The binder, a nanobody, covers a patch of an RNA-binding S4 domain-containing protein made up of the N-terminal strand, a helix end with its following loop, and a neighbouring helix and turn. The patch mixes hydrophobic side chains, exposed backbone and acidic groups. All structures and binding effects here are inferred by computation, and none has been observed experimentally.

Target sequence: MPIIEFTLAEGSPFIEVNQLLKATGVCDSGGAGKMLVAEGHVSVGGEIETRKTAKIRPGQIVTCGDVRIVVRAS

Starting nanobody: EVQLVESGGGLVRAGGSLRLSCAASLRSSSFSIFNAGWFRQDPGKEREFVAAIFWSDGSTSYPDSVKGRFTISKDNARNAVYLQMNNLKPEDTAVYYCAVRAFSERLNRITRYWGQGTQVTVSS

Here is the predicted structure of the unmutated complex.
Amino acid sequence: MPIIEFTLAEGSPFIEVNQLLKATGVCDSGGAGKMLVAEGHVSVGGEIETRKTAKIRPGQIVTCGDVRIVVRAS
Amino acid sequence: EVQLVESGGGLVRAGGSLRLSCAASLRSSSFSIFNAGWFRQDPGKEREFVAAIFWSDGSTSYPDSVKGRFTISKDNARNAVYLQMNNLKPEDTAVYYCAVRAFSERLNRITRYWGQGTQVTVSS
Repeated sequence: MPIIEFTLAEGSPFIEVNQLLKATGVCDSGGAGKMLVAEGHVSVGGEIETRKTAKIRPGQIVTCGDVRIVVRAS
Repeated sequence: EVQLVESGGGLVRAGGSLRLSCAASLRSSSFSIFNAGWFRQDPGKEREFVAAIFWSDGSTSYPDSVKGRFTISKDNARNAVYLQMNNLKPEDTAVYYCAVRAFSERLNRITRYWGQGTQVTVSS
């Protein structure tokens, strides 16, 4: 299973899930990221996430399809 | 990098069928396909989404304009994606593009790749 390690920007305590999907290349825009979330394609910590701009913090794992995104602090 | 080659386009009468193929050449084994899709473009318009398939579970997505008429499928062994187009209509006339999102472990990201396109023309 592919793993992307995403490091938060310096001083940022979180990233919104739709922006994380954009930043990792899963989708092309924050809007497209919101749609992936709304359609039930995204899980956080193994639970389906439906909040389109859910805050993702260091140590959390986001999955979409075969891709696992691990979020790290800067 | 990923290179995509589409084939199977052509001229067909309304009501007919075509099958498009897209072969992905993965330059390195460090690339893996995340999803694939087909888009089409009329002259002077933006590219329109036509079909998508997730590589992990084969789940598919279509807009209402083609649902029930078009079917996307994949062949994991060949890194290939197909579009079966049935009951074609003149409004399906467009250049069809294969698109693939591939994960690169080396690049630590997913990147979208496009083919050069194949023409589909549906005559009345």

Residues are numbered sequentially along each chain, not by an antibody scheme. Edits are always in the binder, and each design is compared with the parent sequence, the best one up to that point.

## Design 1

F34I, S56N and F103W together make binding far less likely, by the model. In the parent sequence, CDR1 Phe34 rests on target Val26, Cys64 and Val67, CDR2 Ser56 on target Gly65 and Asp66, and CDR3 Phe103 on the N-terminal strand. Reshaping both aromatic contacts may spoil the fit, but no reliable pose emerges to check.

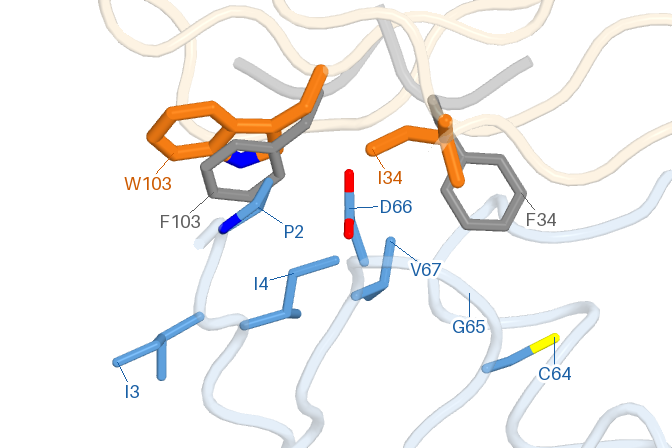
F34I and F103W near target Pro2, Ile4, Cys64 and Val67, with old side chains gray, new ones orange and target residues blue. Here and below, any dashes link polar atoms that lie close in one sampled model; the text follows the consensus of the predictions, so the two can differ.

## Design 2

With F34I, F54Y, S56E and N108R, predicted affinity falls sharply. CDR2 Phe54 lies against target Leu36, His41 and Gly65, while CDR3 Asn108 hydrogen-bonds to the backbone of target Glu5. Both contacts are disturbed, and the new glutamate could repel target Asp66.

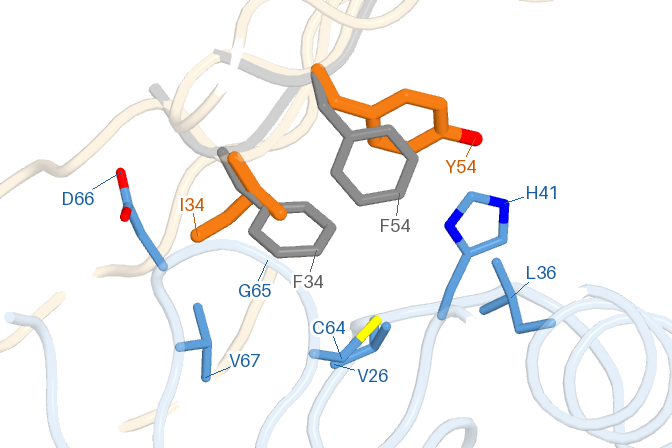
F54Y and F34I, overlaid on the parent pose, near target Val26, Leu36, His41 and Val67.

## Design 3

F34W, N108M and R109H are expected to hurt badly. Tryptophan may be too large for the Phe34 site, and methionine lacks the hydrogen-bonding amide of Asn108. CDR3 Arg109 only grazes the target at this stage.

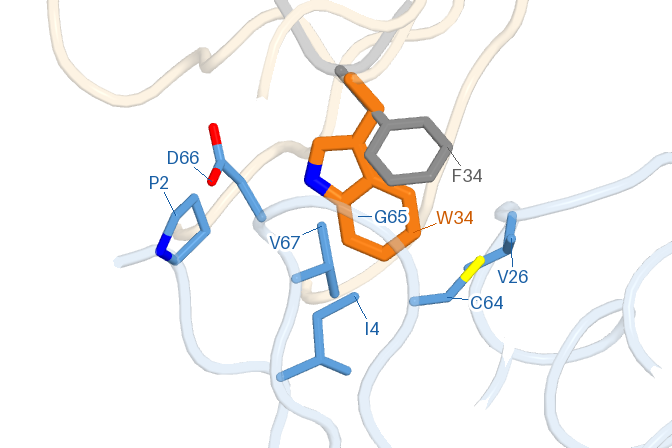
F34W, overlaid on the parent pose, near target Val26, Cys64 and Val67.

## Design 4

The predicted effect of S32A, F34T and R101Y is strongly negative. CDR1 Ser32 merely brushes target Pro2, but CDR3 Arg101 forms a salt bridge with target Asp28 and a hydrogen bond to the Val26 backbone. Losing that charge along with the Phe34 ring plausibly removes two anchors.

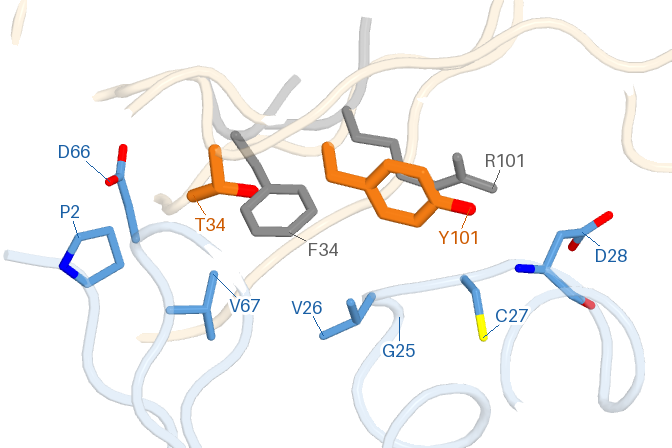
F34T and R101Y near target Val26, Asp28 and Val67.

## Design 5

W55H, S56F, R101L and F103L come out far behind in the prediction. CDR2 Trp55 has no lasting target contact to lose. Leucine, however, can neither pair with target Asp28 nor offer a flat ring to the N-terminal strand. The starting nanobody remains the parent sequence.

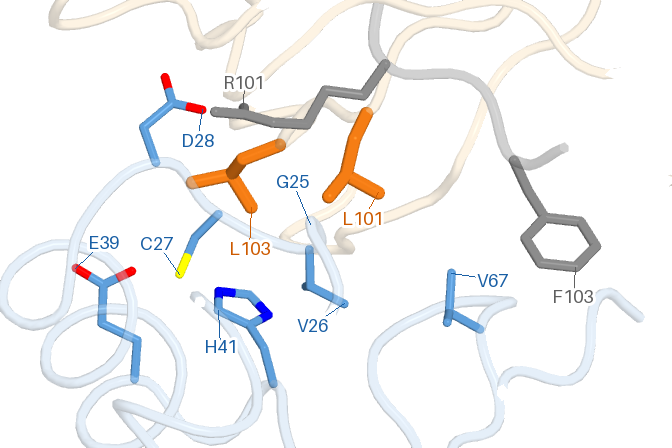
R101L and F103L with target Val26, Cys27 and Asp28.

## Design 6

With A36M, R101K, F103Y and T111V, predicted affinity rises, and this becomes the parent sequence. Lys101 keeps the salt bridge to target Asp28, while its hydrogen bond shifts from the Val26 backbone to that of Gly25. Tyr103 still lies on target Pro2 and Ile4 and adds a hydrogen bond to the Ile3 backbone. That bond may contribute, though no edit is isolated. Binder positions 36 and 111 make no steady target contact before or after.

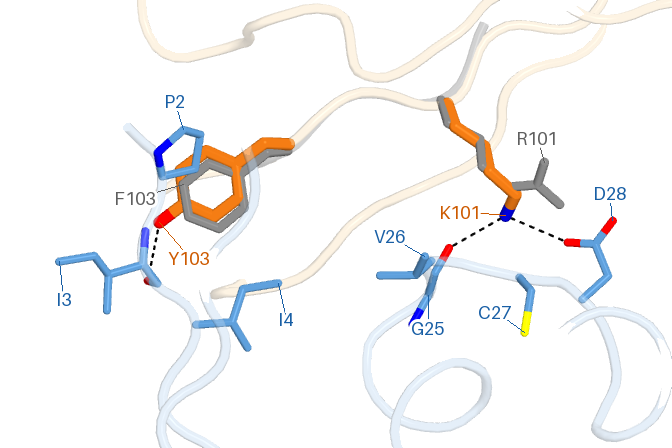
R101K and F103Y with target Ile3, Ile4, Gly25 and Asp28.

## Design 7

S56I, Y103H and I110V are expected to help, and all three are carried forward. Ile56 covers target Gly65 and Asp66, where the parent's serine reaches only Asp66. His103 preserves the hydrogen bond to target Ile3. CDR3 Val110 loses touch with target Val67 but keeps the main-chain hydrogen bond to Thr24. Extra packing at 56 is a possible source of the gain.

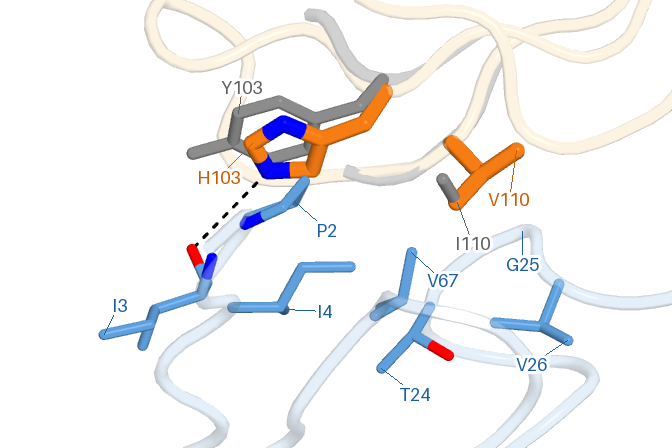
I110V and Y103H with target Ile3, Thr24, Val26 and Val67.

## Design 8

K101Y with R112S is much less likely to bind, by the model, and yields no dependable pose. Lys101 and Arg112, both in CDR3, form the two salt bridges to target Asp28. Removing both presumably leaves that carboxylate without a partner.

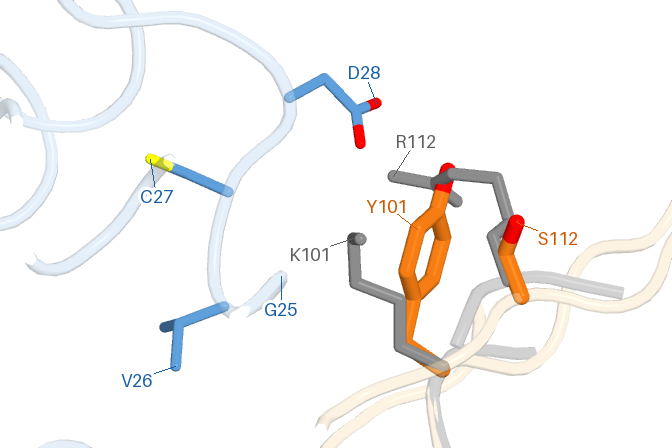
K101Y and R112S, overlaid on the parent pose, near target Asp28.

## Design 9

F54Y, K101L and R109G lower predicted affinity steeply. In the parent sequence, Arg109 now hydrogen-bonds to the backbone of target Ala23 and leans on Thr24 at the helix end. Glycine gives up that side chain and may loosen CDR3, while leucine removes the charge at 101.

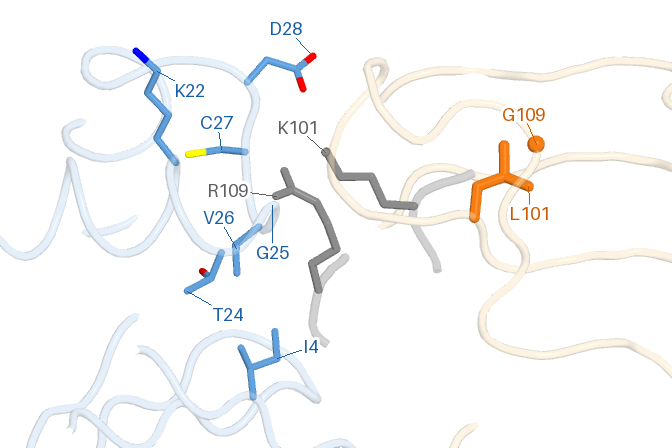
K101L and R109G near target Thr24, Gly25 and Asp28.

## Design 10

For F54L with K101E, the predicted effect is heavily negative. Glutamate would put a like charge beside target Asp28, replacing attraction with repulsion. The ring that Phe54 sets against target His41 and Cys64 also goes, so charge may not be the whole explanation.

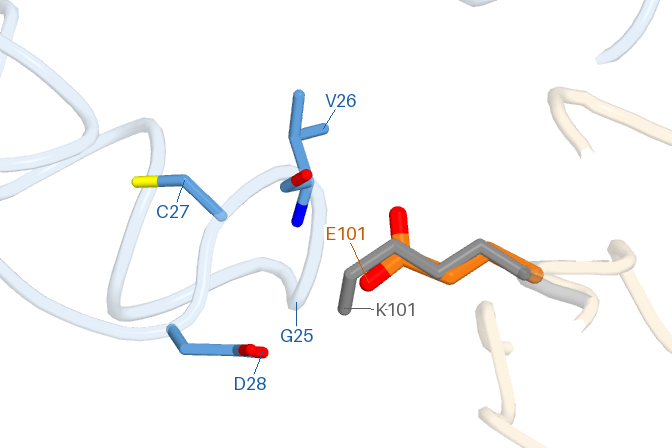
K101E, overlaid on the parent pose, near target Gly25 and Asp28.

## Design 11

K101R, H103F and V110I leave predicted affinity essentially unchanged, so the parent sequence stays. Arg101 holds the salt bridge to target Asp28 but drops the Gly25 and Val26 contacts, and Phe103 trades the hydrogen bond to target Ile3 for packing. Meanwhile Ile110 reaches target Val67, and CDR2 Ser61 gains a hydrogen bond to target Glu39. These gains and losses may cancel.

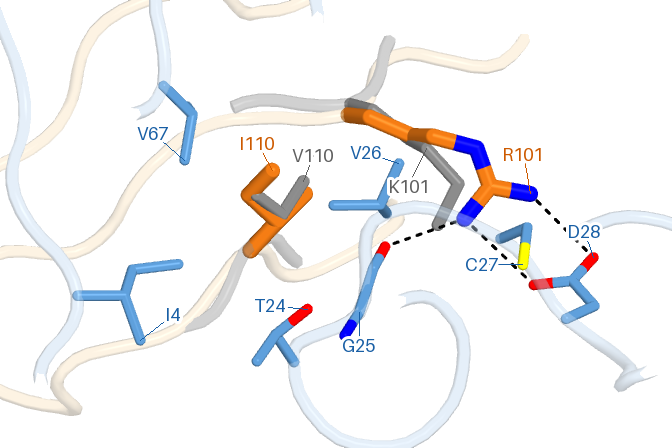
V110I and K101R with target Val26, Asp28 and Val67.

## Design 12

S32D and R109F are expected to hurt severely. Phenylalanine cannot donate the hydrogen bond that Arg109 gives to target Ala23. Aspartate also brings a charge close to target Pro2, and the two effects cannot be separated.

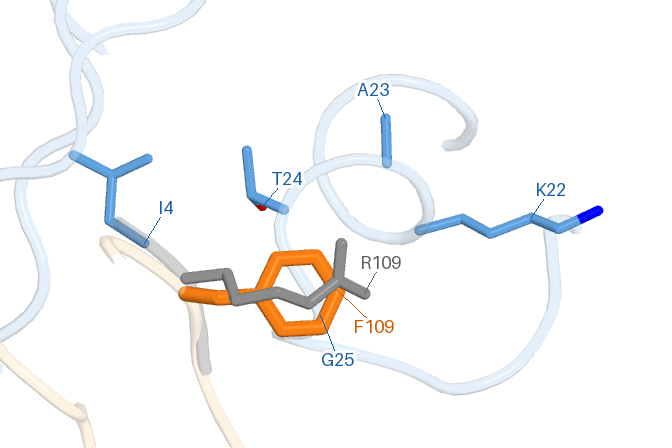
R109F near target Ala23, Thr24 and Gly25.

## Design 13

M36A, I56S, K101R and V110I come out behind in the prediction. Arg101 loses the hydrogen bond to target Gly25, and the unedited His103 loses its bond to target Ile3, although Ile110 packs more widely. The last two edits also appear in the neutral design 11, which hints that Met36 or Ile56 matters, but position 103 differs too. Their contacts offer no explanation: position 36 stays off the target, and Ser56 touches the same residues as isoleucine.

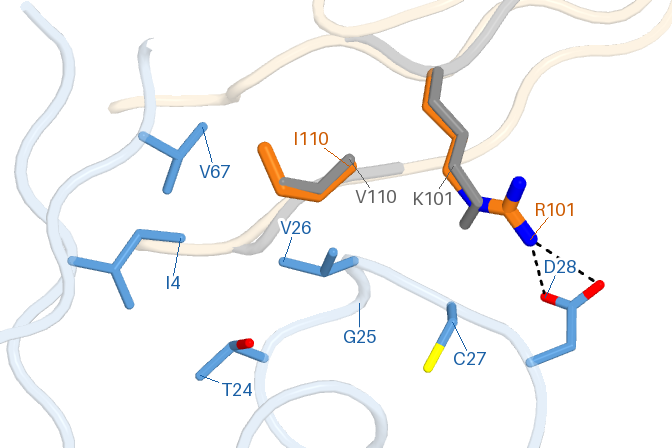
V110I and K101R with target Ile4, Gly25, Asp28 and Val67.

## Design 14

With S32D, F54L, S61Q and R109F, predicted affinity drops a long way. This repeats the edits of design 12, and the additions bring no rescue. Leucine removes the ring beside target His41, and glutamine lengthens a side chain that only skims target Glu39.

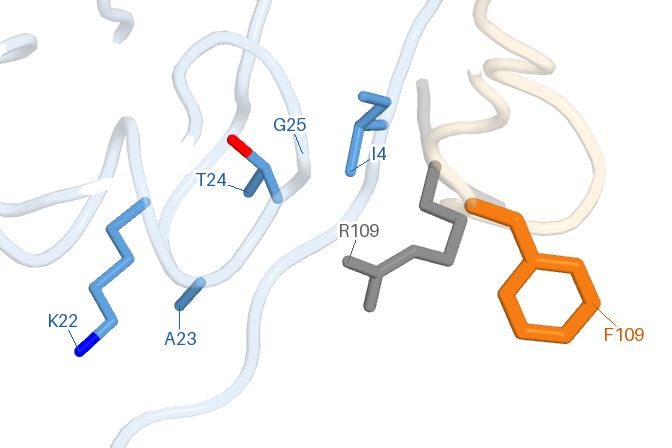
R109F, overlaid on the parent pose, near target Ala23 and Thr24.

## Design 15

A102V with H103Y is more likely to bind, by the model, and becomes the parent sequence. Tyr103 keeps the hydrogen bond to the target Ile3 backbone and now packs against Ile3 as well as Pro2 and Ile4. Binder Ser61 also picks up a hydrogen bond to target Glu39. Like the alanine before it, Val102 has no steady target contact, so any contribution is probably indirect, perhaps through the shape of CDR3.

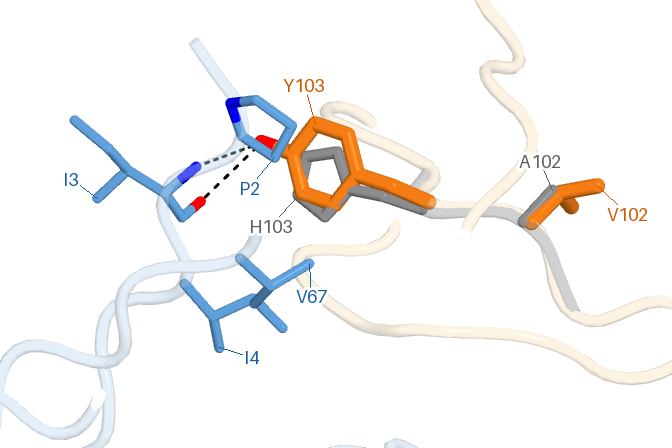
H103Y and A102V with target Pro2, Ile3 and Ile4.

## Design 16

F54Y and R109K, both conservative, have a large negative predicted effect. Phe54 sits among target Leu36, His41, Cys64 and Gly65, where a hydroxyl may not fit. Lysine keeps the charge at 109 but may not reach the target Ala23 backbone as arginine does. Either edit could be responsible.

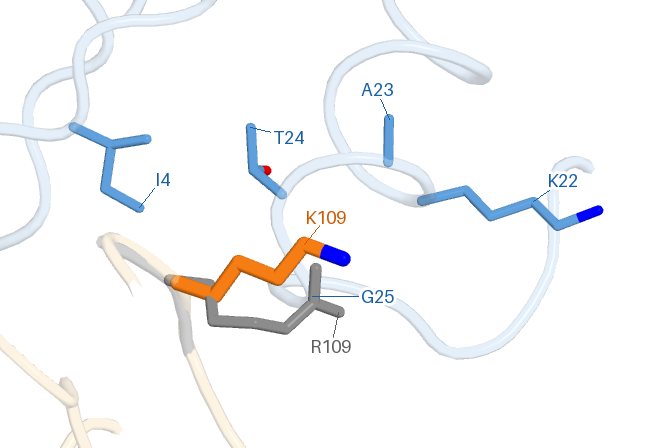
R109K near target Lys22, Ala23 and Thr24.

## Design 17

Y103N and R109N fall well behind in the prediction. Asparagine can hydrogen-bond, but it is probably too small to cover target Pro2, Ile3 and Ile4 from position 103, or to reach Ala23 from 109.

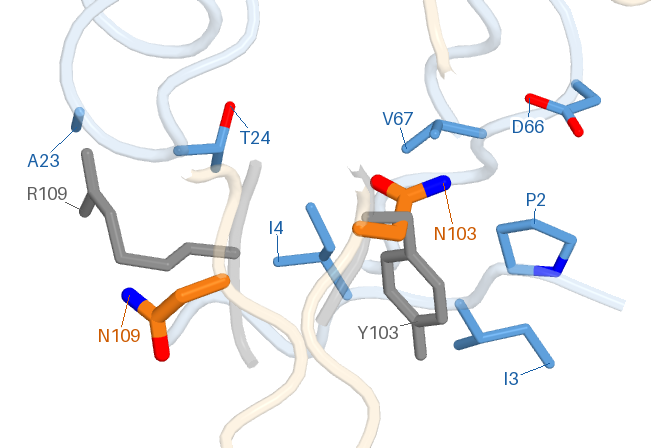
R109N and Y103N, overlaid on the parent pose, near target Ile3, Ile4 and Ala23.

## Design 18

Binding is far less likely, by the model, with F34I, I56K, S61N and V110Y. Val110 lies close against target Gly25 and Val26, where tyrosine could pry apart the main-chain bond to Thr24. Lysine might pair with target Asp66, but any such benefit fails to offset the other changes, including loss of the Phe34 ring.

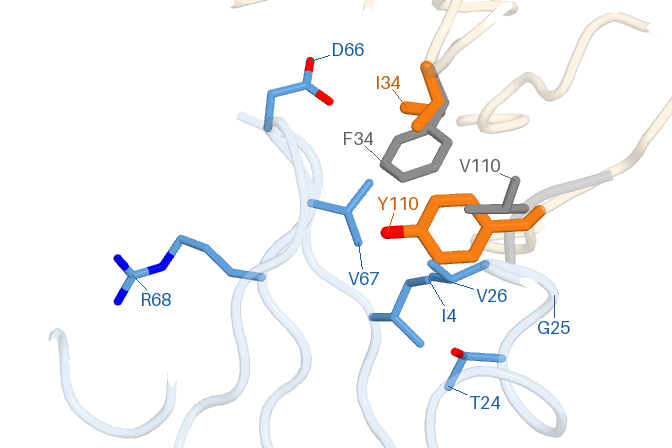
V110Y and F34I, overlaid on the parent pose, near target Thr24, Val26 and Val67.

## Design 19

F54M, S61R, Y103D and R109G send predicted affinity sharply down. Arginine might complement target Glu39, but two aromatic contacts and the Arg109 side chain disappear together, and no trustworthy pose remains.

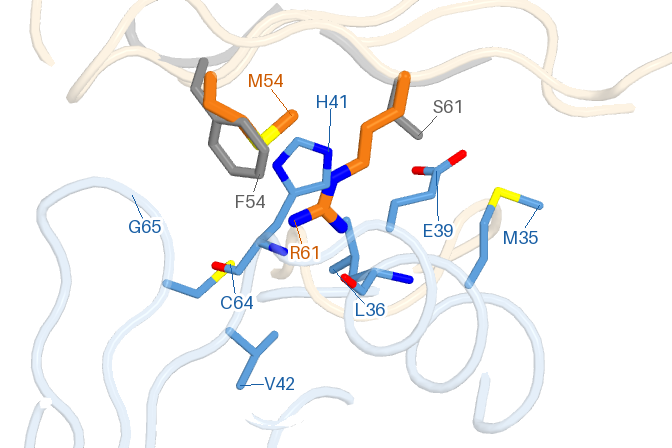
F54M and S61R, overlaid on the parent pose, near target Leu36, Glu39 and His41.

## What the predictions favor

Design 15 is the best overall, far ahead of the start in the prediction and with a confidently modelled interface. It carries A36M, S56I, R101K, A102V, F103Y, I110V and T111V.

Final nanobody: EVQLVESGGGLVRAGGSLRLSCAASLRSSSFSIFNMGWFRQDPGKEREFVAAIFWIDGSTSYPDSVKGRFTISKDNARNAVYLQMNNLKPEDTAVYYCAVKVYSERLNRVVRYWGQGTQVTVSS

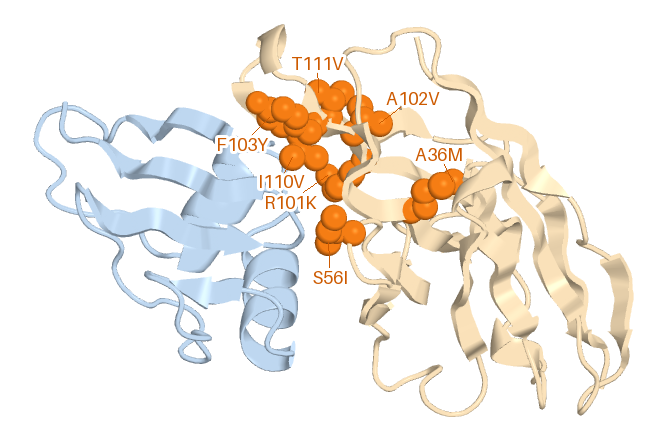
The final complex, with the target pale blue, the binder pale orange and side chains that differ from the start as orange spheres.

The predictions favor aromatic rings on the target's hydrophobic patches: Phe34 on Val26, Cys64 and Val67, Phe54 by Leu36 and His41, and Tyr103 along the N-terminal strand, where histidine and phenylalanine also serve. Target Asp28 calls for positive partners, lysine or arginine at 101 together with Arg112.

Exposed target backbone takes hydrogen bonds from binder Lys101, Tyr103, Asn108, Arg109 and the main chain at 110, where valine or isoleucine fits. Around the edge, binder Ile56 covers target Gly65 and Asp66, Ser61 bonds to target Glu39, and framework Phe49 rests on target Met35.

The models argue against replacing Phe34, Phe54 or Arg109, even conservatively, against neutral or acidic residues at 101, and against non-aromatic residues at 103. Every design combines several edits, so these preferences are inferred from recurring patterns, and none is established for a single position alone.